# Fitting a minibinder around a loop phenylalanine

A phenylalanine, its greasy ring set in a loop near two lysines, marks this site on the coenzyme Q-binding protein COQ10 START domain-containing protein. Every structure and outcome here is a computed prediction, and real binding may differ.

Target: MITFRKHSGIYTLEAQQELPISIEKAWDYFSSPENLTEITPPKMQFKISSKVDRPAYQGQIITYKVVPFLGVKTNWVTEITSVKEQEFFIDEQRFGPYKMWHHEHFFESLANGNTLMKDKISYKIPFGFLGAIAQSLFIKSQLTEIFSYRKKTLDKLFY

Starting binder: EEERERRRREEFRGFLKPNVRLMMARDDFEDEEERELARELLEALERDDDEAVRRALRKIFKMDVDEEGFRRMARFFADYLERRRRQ

This is the structural model for those sequences.
């Protein structure tokens, strides 16, 4: 399930998914940035361009190329700003198309041995009401598609 | 073909221009960088200079907007406007 809300000019996307894997296995998969390619829609041509030969760590800079809209390539720079093993990590845009992009990844071990994974993205689009138009026309639907693909792919990988 | 593409670019500029003018008039910007980029975009729009508009959009969104990408943006927007008029 994916939800959107707006508050003080900031949009918030929330998504969650239960996976039939231990929290250790979930953490190993999601804390490895190279695995993000597998769960991103192929049409976005997501490709990490920086060296990612270890799990995510606080202060890590990850760069990548992505085609989010109409074949237009984007260079994106993200920083891993906080990591608490098997609980959460947070990444933030340092360079990219958004005015603000703050992505929290949460992991919770459930009584049945499964892991509940939650994503919370707080983002701000540049250029005021023109940004609101862009949100209405394409950004919301694009993010919905990305997370729908992500859910479908993770279901195939782990169920 | 080329006439349709030119018309689409004109329509795209025609939508952007009044909206950017309004932003400038209201000073609806979060910082000086956003204001300067909007000014650059508006100046390009006032000259009907598609290359300058494309360059400004590249800077604003930090995206590699090449000629084909700009053409796709203009087409997407023109199609959107046509659909709205039919509703």
């Amino acid at each position: 399930m994916i939800t959107f809300r707006k508050h003080s000019g900031i949009y918030t996307l929330e998504a969650q998914q239960e996976l039939p894997i231990s929290i250790e296995k979930a953490w190993d998969y999601f804390s490895s940035p190279e695995n993000l390619t597998e769960i991103t829609p192929p049409k976005m041509q997501f490709k990490i361009s920086s060296k990612v030969d270890r799990p995510a760590y606080q202060g890590q800079i990850i760069t990548y190329k992505v085609v989010p809209f109409l074949g237009v390539k984007t260079n994106w720079v993200t920083e891993i700003t906080s990591v608490k093993e098997q609980e959460f990590f947070i990444d933030e845009q340092r360079f990219g198309p958004y005015k603000m992009w703050h992505h929290e990844h949460f992991f919770e071990s459930l009584a049945n041995g499964n892991t509940l994974m939650k994503d919370k993205i707080s983002y701000k689009i540049p250029f005021g009401f023109l940004g609101a138009i862009a949100q209405s026309l394409f950004i919301k639907s694009q993010l919905t598609e990305i997370f729908s693909y992500r859910k479908k792919t993770l279901d195939k990988l782990f169920y | 073909e080329e006439e349709r593409e030119r018309r689409r670019r004109e329509e795209f500029r025609g939508f952007l221009k009044p909206n950017v003018r309004l932003m400038m008039a209201r000073d609806d910007f979060e910082d000086e960088e956003e204001r300067e980029l909007a000014r650059e975009l508006l100046e390009a729009l006032e000259r009907d200079d598609d290359e300058a508009v494309r360059r400004a959009l590249r800077k604003i969104f930090k995206m590699d907007v090449d000629e084909e990408g700009f053409r796709r943006m203009a087409r997407f927007f023109a199609d959107y406007l046509e659909r709205r008029r039919r509703q």

Each round makes two swaps in the parent, the leading design at that point. Residues belong to the binder unless marked as the target's.

## The lysine pair and the aromatic loop

Problem: What does p.Glu30Lys + p.Gly69Asn do?

Solution: It scores below the parent. Loop residue Glu30 lies against target Lys99 and forms a salt bridge with target Lys124, so a lysine there probably meets repulsion. Gly69, in helix 4, only grazes target Val72. The variant cannot be placed reliably.

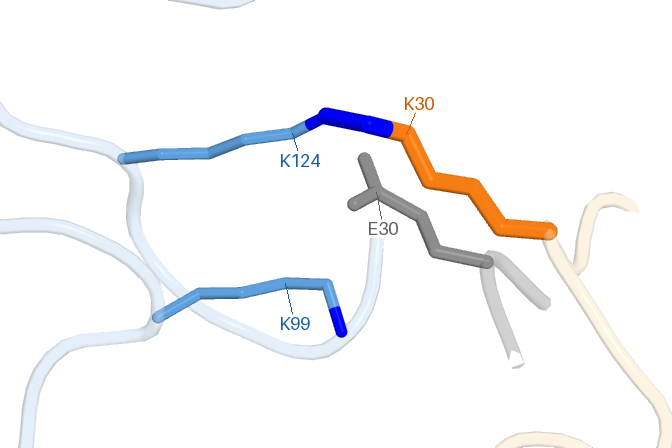
The p.Glu30Lys swap beside target Lys99 and Lys124, with the old side chain gray, the new one orange and target residues blue. Each close-up shows one of several predicted models, with close polar atoms joined by dashes; only those that persist from model to model count as bonds in the text.

Problem: How does p.Leu37Arg + p.Met73Ser fare?

Solution: Far below the parent, with an uncertain binding position. Leu37 in helix 2 brushes target Phe127, and Met73 in helix 4 brushes target Leu70 and Val72. Polar replacements may suit these oily neighbours poorly.

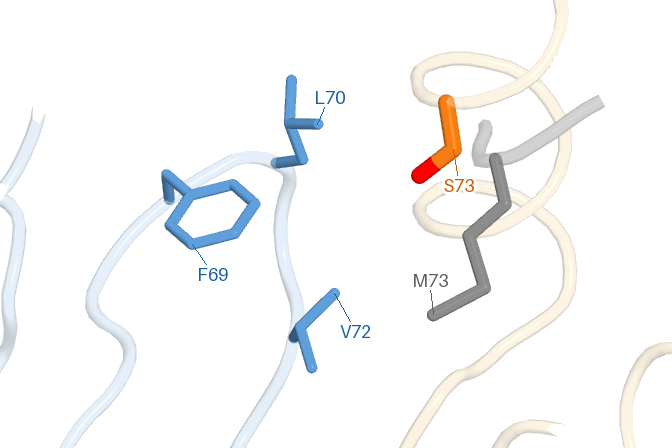
The p.Met73Ser swap near target Phe69, Leu70 and Val72.

Problem: What about p.Glu30Arg + p.Tyr80Thr?

Solution: This pair also scores below the parent and yields no trustworthy placement. Arginine again brings positive charge to the target's lysines, while threonine removes the helix 4 ring resting on target Leu137. Either could hurt.

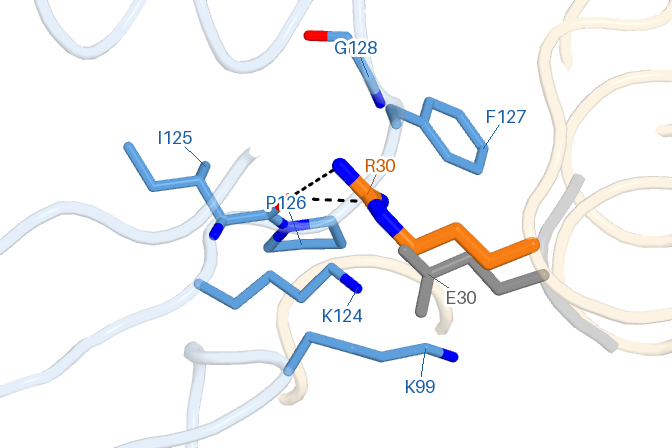
The p.Glu30Arg swap with target Lys99, Lys124 and Phe127.

## Helix 1 and the connecting loops

Problem: Where does p.Asn19Leu + p.Met63Gly land?

Solution: Above the parent, which it replaces. In helix 1, Leu19 keeps the asparagine's contacts with target Phe129 and Leu130, plausibly a better hydrophobic match. Gly63 gives up the methionine's loop contacts with target Pro68, Val72, Thr74 and Pro97, leaving only glancing ones, while Phe61 shifts from target Pro126 to Val72. The swaps' contributions cannot be separated.

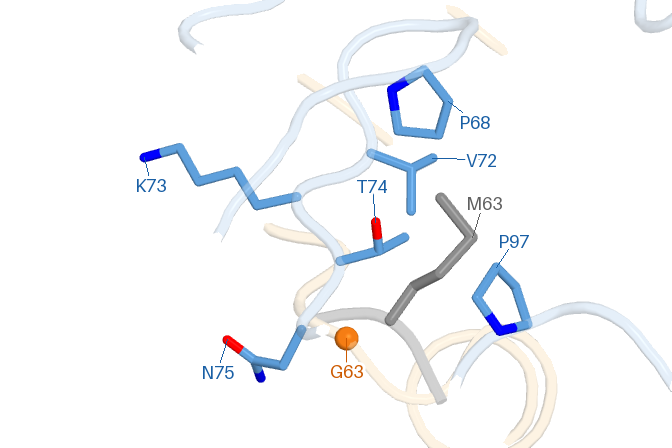
The p.Met63Gly swap among target Pro68, Val72, Thr74 and Pro97.

Problem: What follows from p.Met23Ala + p.Leu37Tyr?

Solution: The design scores far above the parent and takes over. Met23 in helix 1 touches target Phe127, Phe129 and Leu130; alanine keeps only the last. Tyr37 meets target Phe127, as leucine does, but ring to ring. Arg26 and Asp28 now reach target Phe129 and Gly128, respectively, so the smaller residue may let the target's loop settle closer.

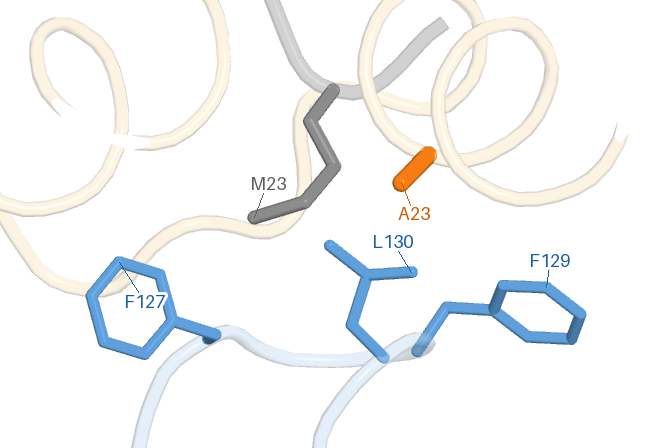
The p.Met23Ala swap facing target Phe127, Phe129 and Leu130.

Problem: How does p.Phe29Tyr + p.Asp64Glu compare?

Solution: It falls far below the parent. Both loop positions keep their contacts: the ring at 29 with target Phe127, and the backbone hydrogen bond from 64 to target Lys73. Lys62 leaves target Gly96, but that hardly explains such a drop.

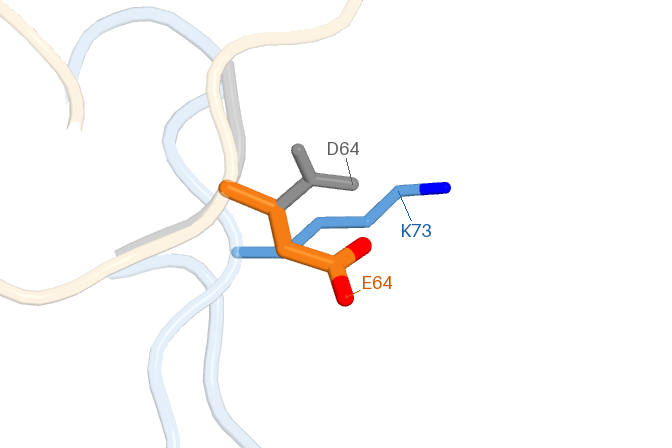
The p.Asp64Glu swap beside target Lys73.

## Helices 2, 3 and 4

Problem: What comes of p.Phe29Trp + p.Ile60Phe?

Solution: The result ranks far below the parent. Both larger side chains still meet target Phe127, and Phe60 in helix 3 adds target Leu130. However, Leu22's contact and Asp28's hydrogen bond with target Phe129 disappear, suggesting that bulk displaces this stretch.

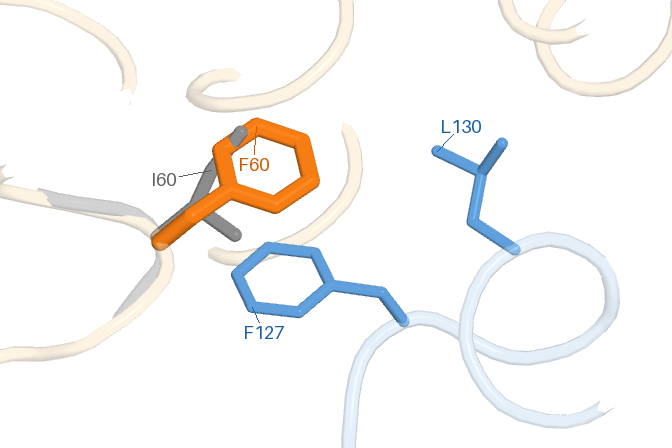
The p.Ile60Phe swap with target Phe127 and Leu130.

Problem: And p.Glu34Thr + p.Met73Ile?

Solution: Far below the parent, with no dependable model of the complex. Glu34 in helix 2 forms a salt bridge with target Lys99 and hydrogen-bonds to the backbone of target Phe127. Threonine, short and neutral, probably cannot do both. Branched isoleucine may also fit worse than methionine beside target Leu70.

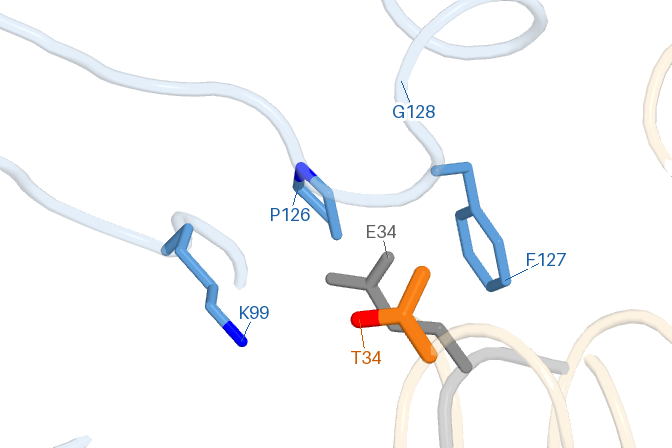
The p.Glu34Thr swap near target Lys99, Pro126 and Phe127.

Problem: Where does p.Phe61Leu + p.Met73Phe rank?

Solution: It scores below the parent. Phe61 in helix 3 spans target Phe69, Val72 and Phe138, whereas leucine reaches only the valine. Phe73 adds target Phe69 and Val72 to its Leu70 contact, but Asp66 loses its salt bridge to target Lys73. Apparently the new ring does not offset the losses.

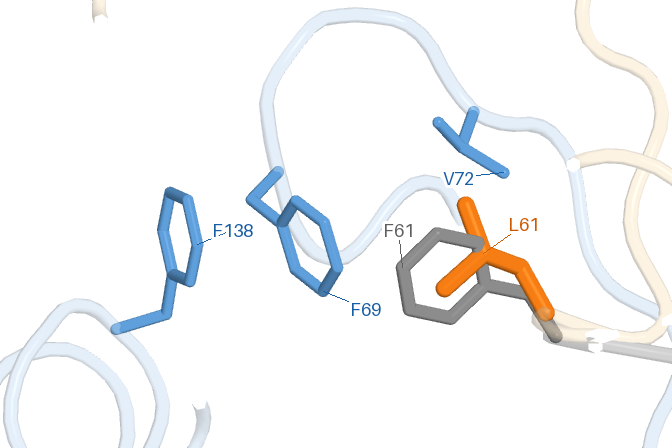
The p.Phe61Leu swap among target Phe69, Val72 and Phe138.

Problem: What happens with p.Glu34Tyr + p.Phe76Ile?

Solution: The pair ends far below the parent, its placement unresolved. Tyrosine cannot form the salt bridge to target Lys99, and isoleucine removes a helix 4 ring touching target Leu70 and Phe138. Both are plausible costs.

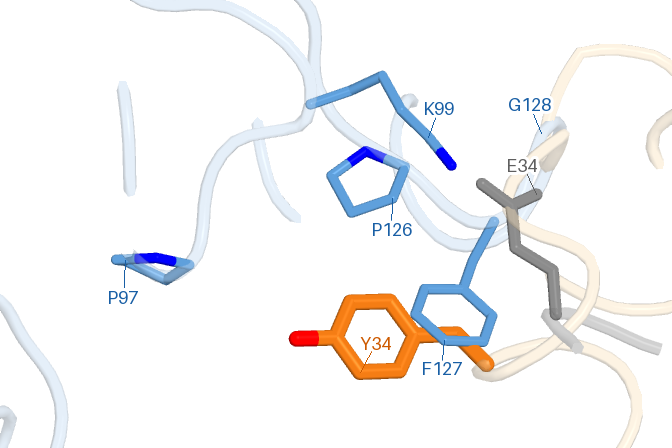
The p.Glu34Tyr swap near target Lys99 and Phe127, with the variant overlaid on the parent's pose.

Problem: How does p.Asp28Gly + p.Phe61Leu turn out?

Solution: It scores far below the parent. Leu61 again misses target Phe69 and Phe138. Gly28 loses the aspartate's hydrogen bond to the backbone of target Phe129 and only skims target Gly128, perhaps loosening the binder's loop.

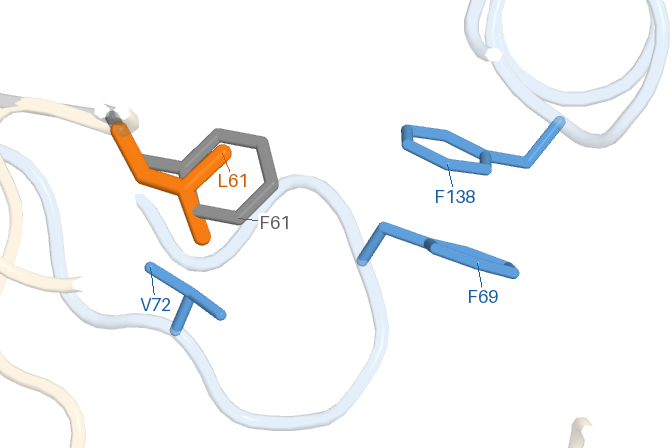
The p.Phe61Leu swap beside target Phe69, Val72 and Phe138.

## The acidic loop and its hydrophobic neighbours

Problem: What is the effect of p.Glu30Asp + p.Ile60Val?

Solution: It scores above the parent and is carried forward. Each side chain loses one carbon, yet Asp30 keeps the salt bridge to target Lys124, and Val60 still touches target Phe127. New contacts join Leu19, Ala38 and Phe76 to target Ile133, Phe127 and Leu137, respectively, hinting at a snugger fit.

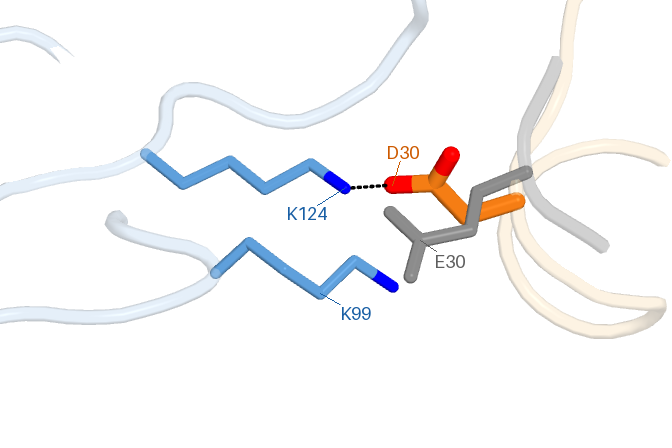
The p.Glu30Asp swap with target Lys99 and Lys124.

Problem: How does p.Phe76Ile + p.Phe77Leu do?

Solution: Far below the parent. Both helix 4 rings cover target Leu137 and Phe138. Ile76 retains only target Leu70, and Leu77 scarcely reaches target Phe138. Smaller aliphatic groups seem unable to fill this patch.

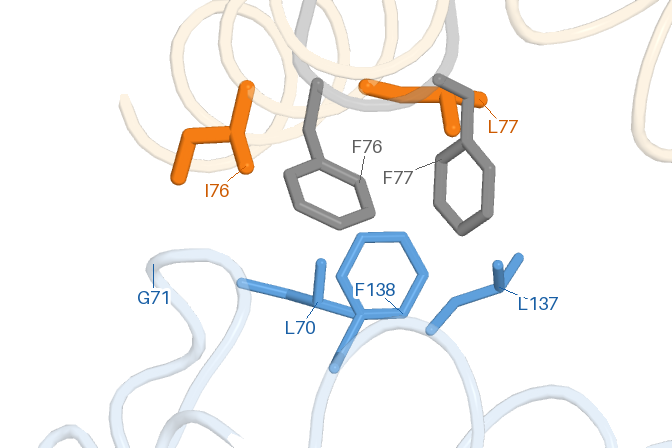
The p.Phe76Ile and p.Phe77Leu swaps near target Leu70, Leu137 and Phe138.

Problem: What does p.Tyr37Glu + p.Met73Phe bring?

Solution: It sits far below the parent, and the binder docks differently. Glu37 abandons target Phe127 and just grazes target Phe129, while Phe73 moves from target Leu70 to Phe127 and Leu130. As with arginine, charge at 37 may be unwelcome.

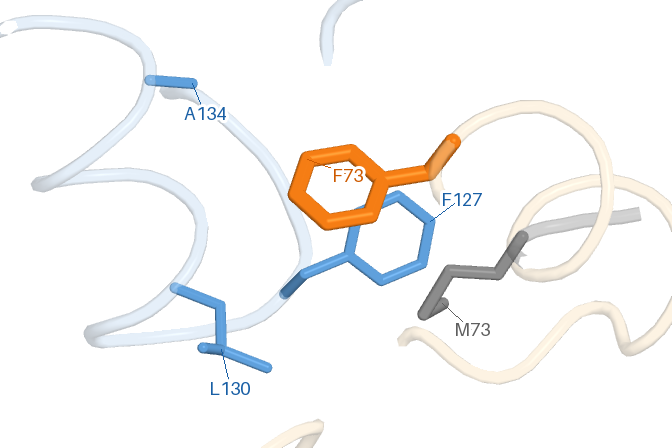
The p.Met73Phe swap near target Phe127, Leu130 and Ala134, with the old binder overlaid on the new pose.

Problem: Where does p.Glu34Phe + p.Phe76Leu stand?

Solution: This variant scores far below the parent and cannot be positioned with confidence. Phenylalanine offers neither Glu34's salt bridge nor its side-chain hydrogen bonding, and leucine probably covers less of target Leu70, Leu137 and Phe138.

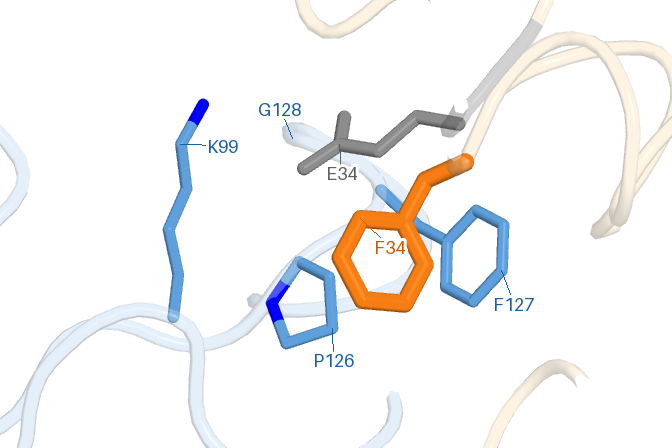
The p.Glu34Phe swap beside target Lys99, Pro126 and Phe127.

## The whole interface

The best design comes from round 12 and carries p.Asn19Leu + p.Met23Ala + p.Glu30Asp + p.Leu37Tyr + p.Ile60Val + p.Met63Gly. It scores far above the start, with a confidently predicted interface.

Final binder: EEERERRRREEFRGFLKPLVRLAMARDDFDDEEEREYARELLEALERDDDEAVRRALRKVFKGDVDEEGFRRMARFFADYLERRRRQ

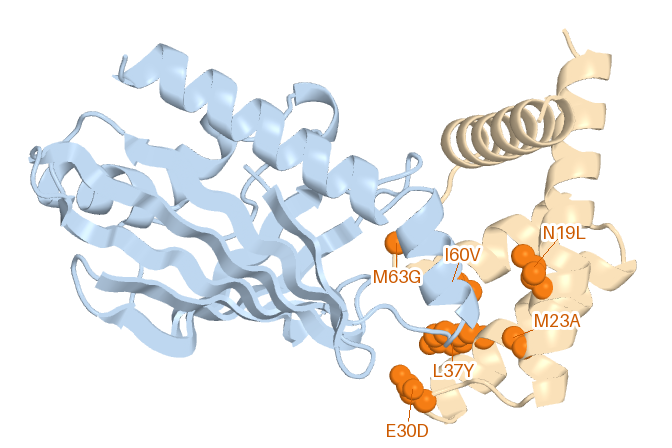
The final complex, with the target pale blue, the binder pale orange and changed side chains as orange spheres.

Because swaps come in pairs, individual preferences remain inferences. The predictions favor surrounding target Phe127 with Phe29, Tyr37 and a compact Val60, and placing Leu19 and a small Ala23 along the target's adjoining helix. They favor acids at 30 and 34 for target Lys124 and Lys99, with Glu34 and Asp28 also hydrogen-bonding to the target's backbone. Phe61, Met73, Phe76 and Phe77 cover the hydrophobic patch spanning target Phe69, Leu70, Val72, Leu137 and Phe138.

The predictions argue against positive charge at 30, either charge at 37, extra bulk at 29 and 60, replacing Glu34 or Met73, and trading the rings at 61, 76 and 77 for smaller side chains.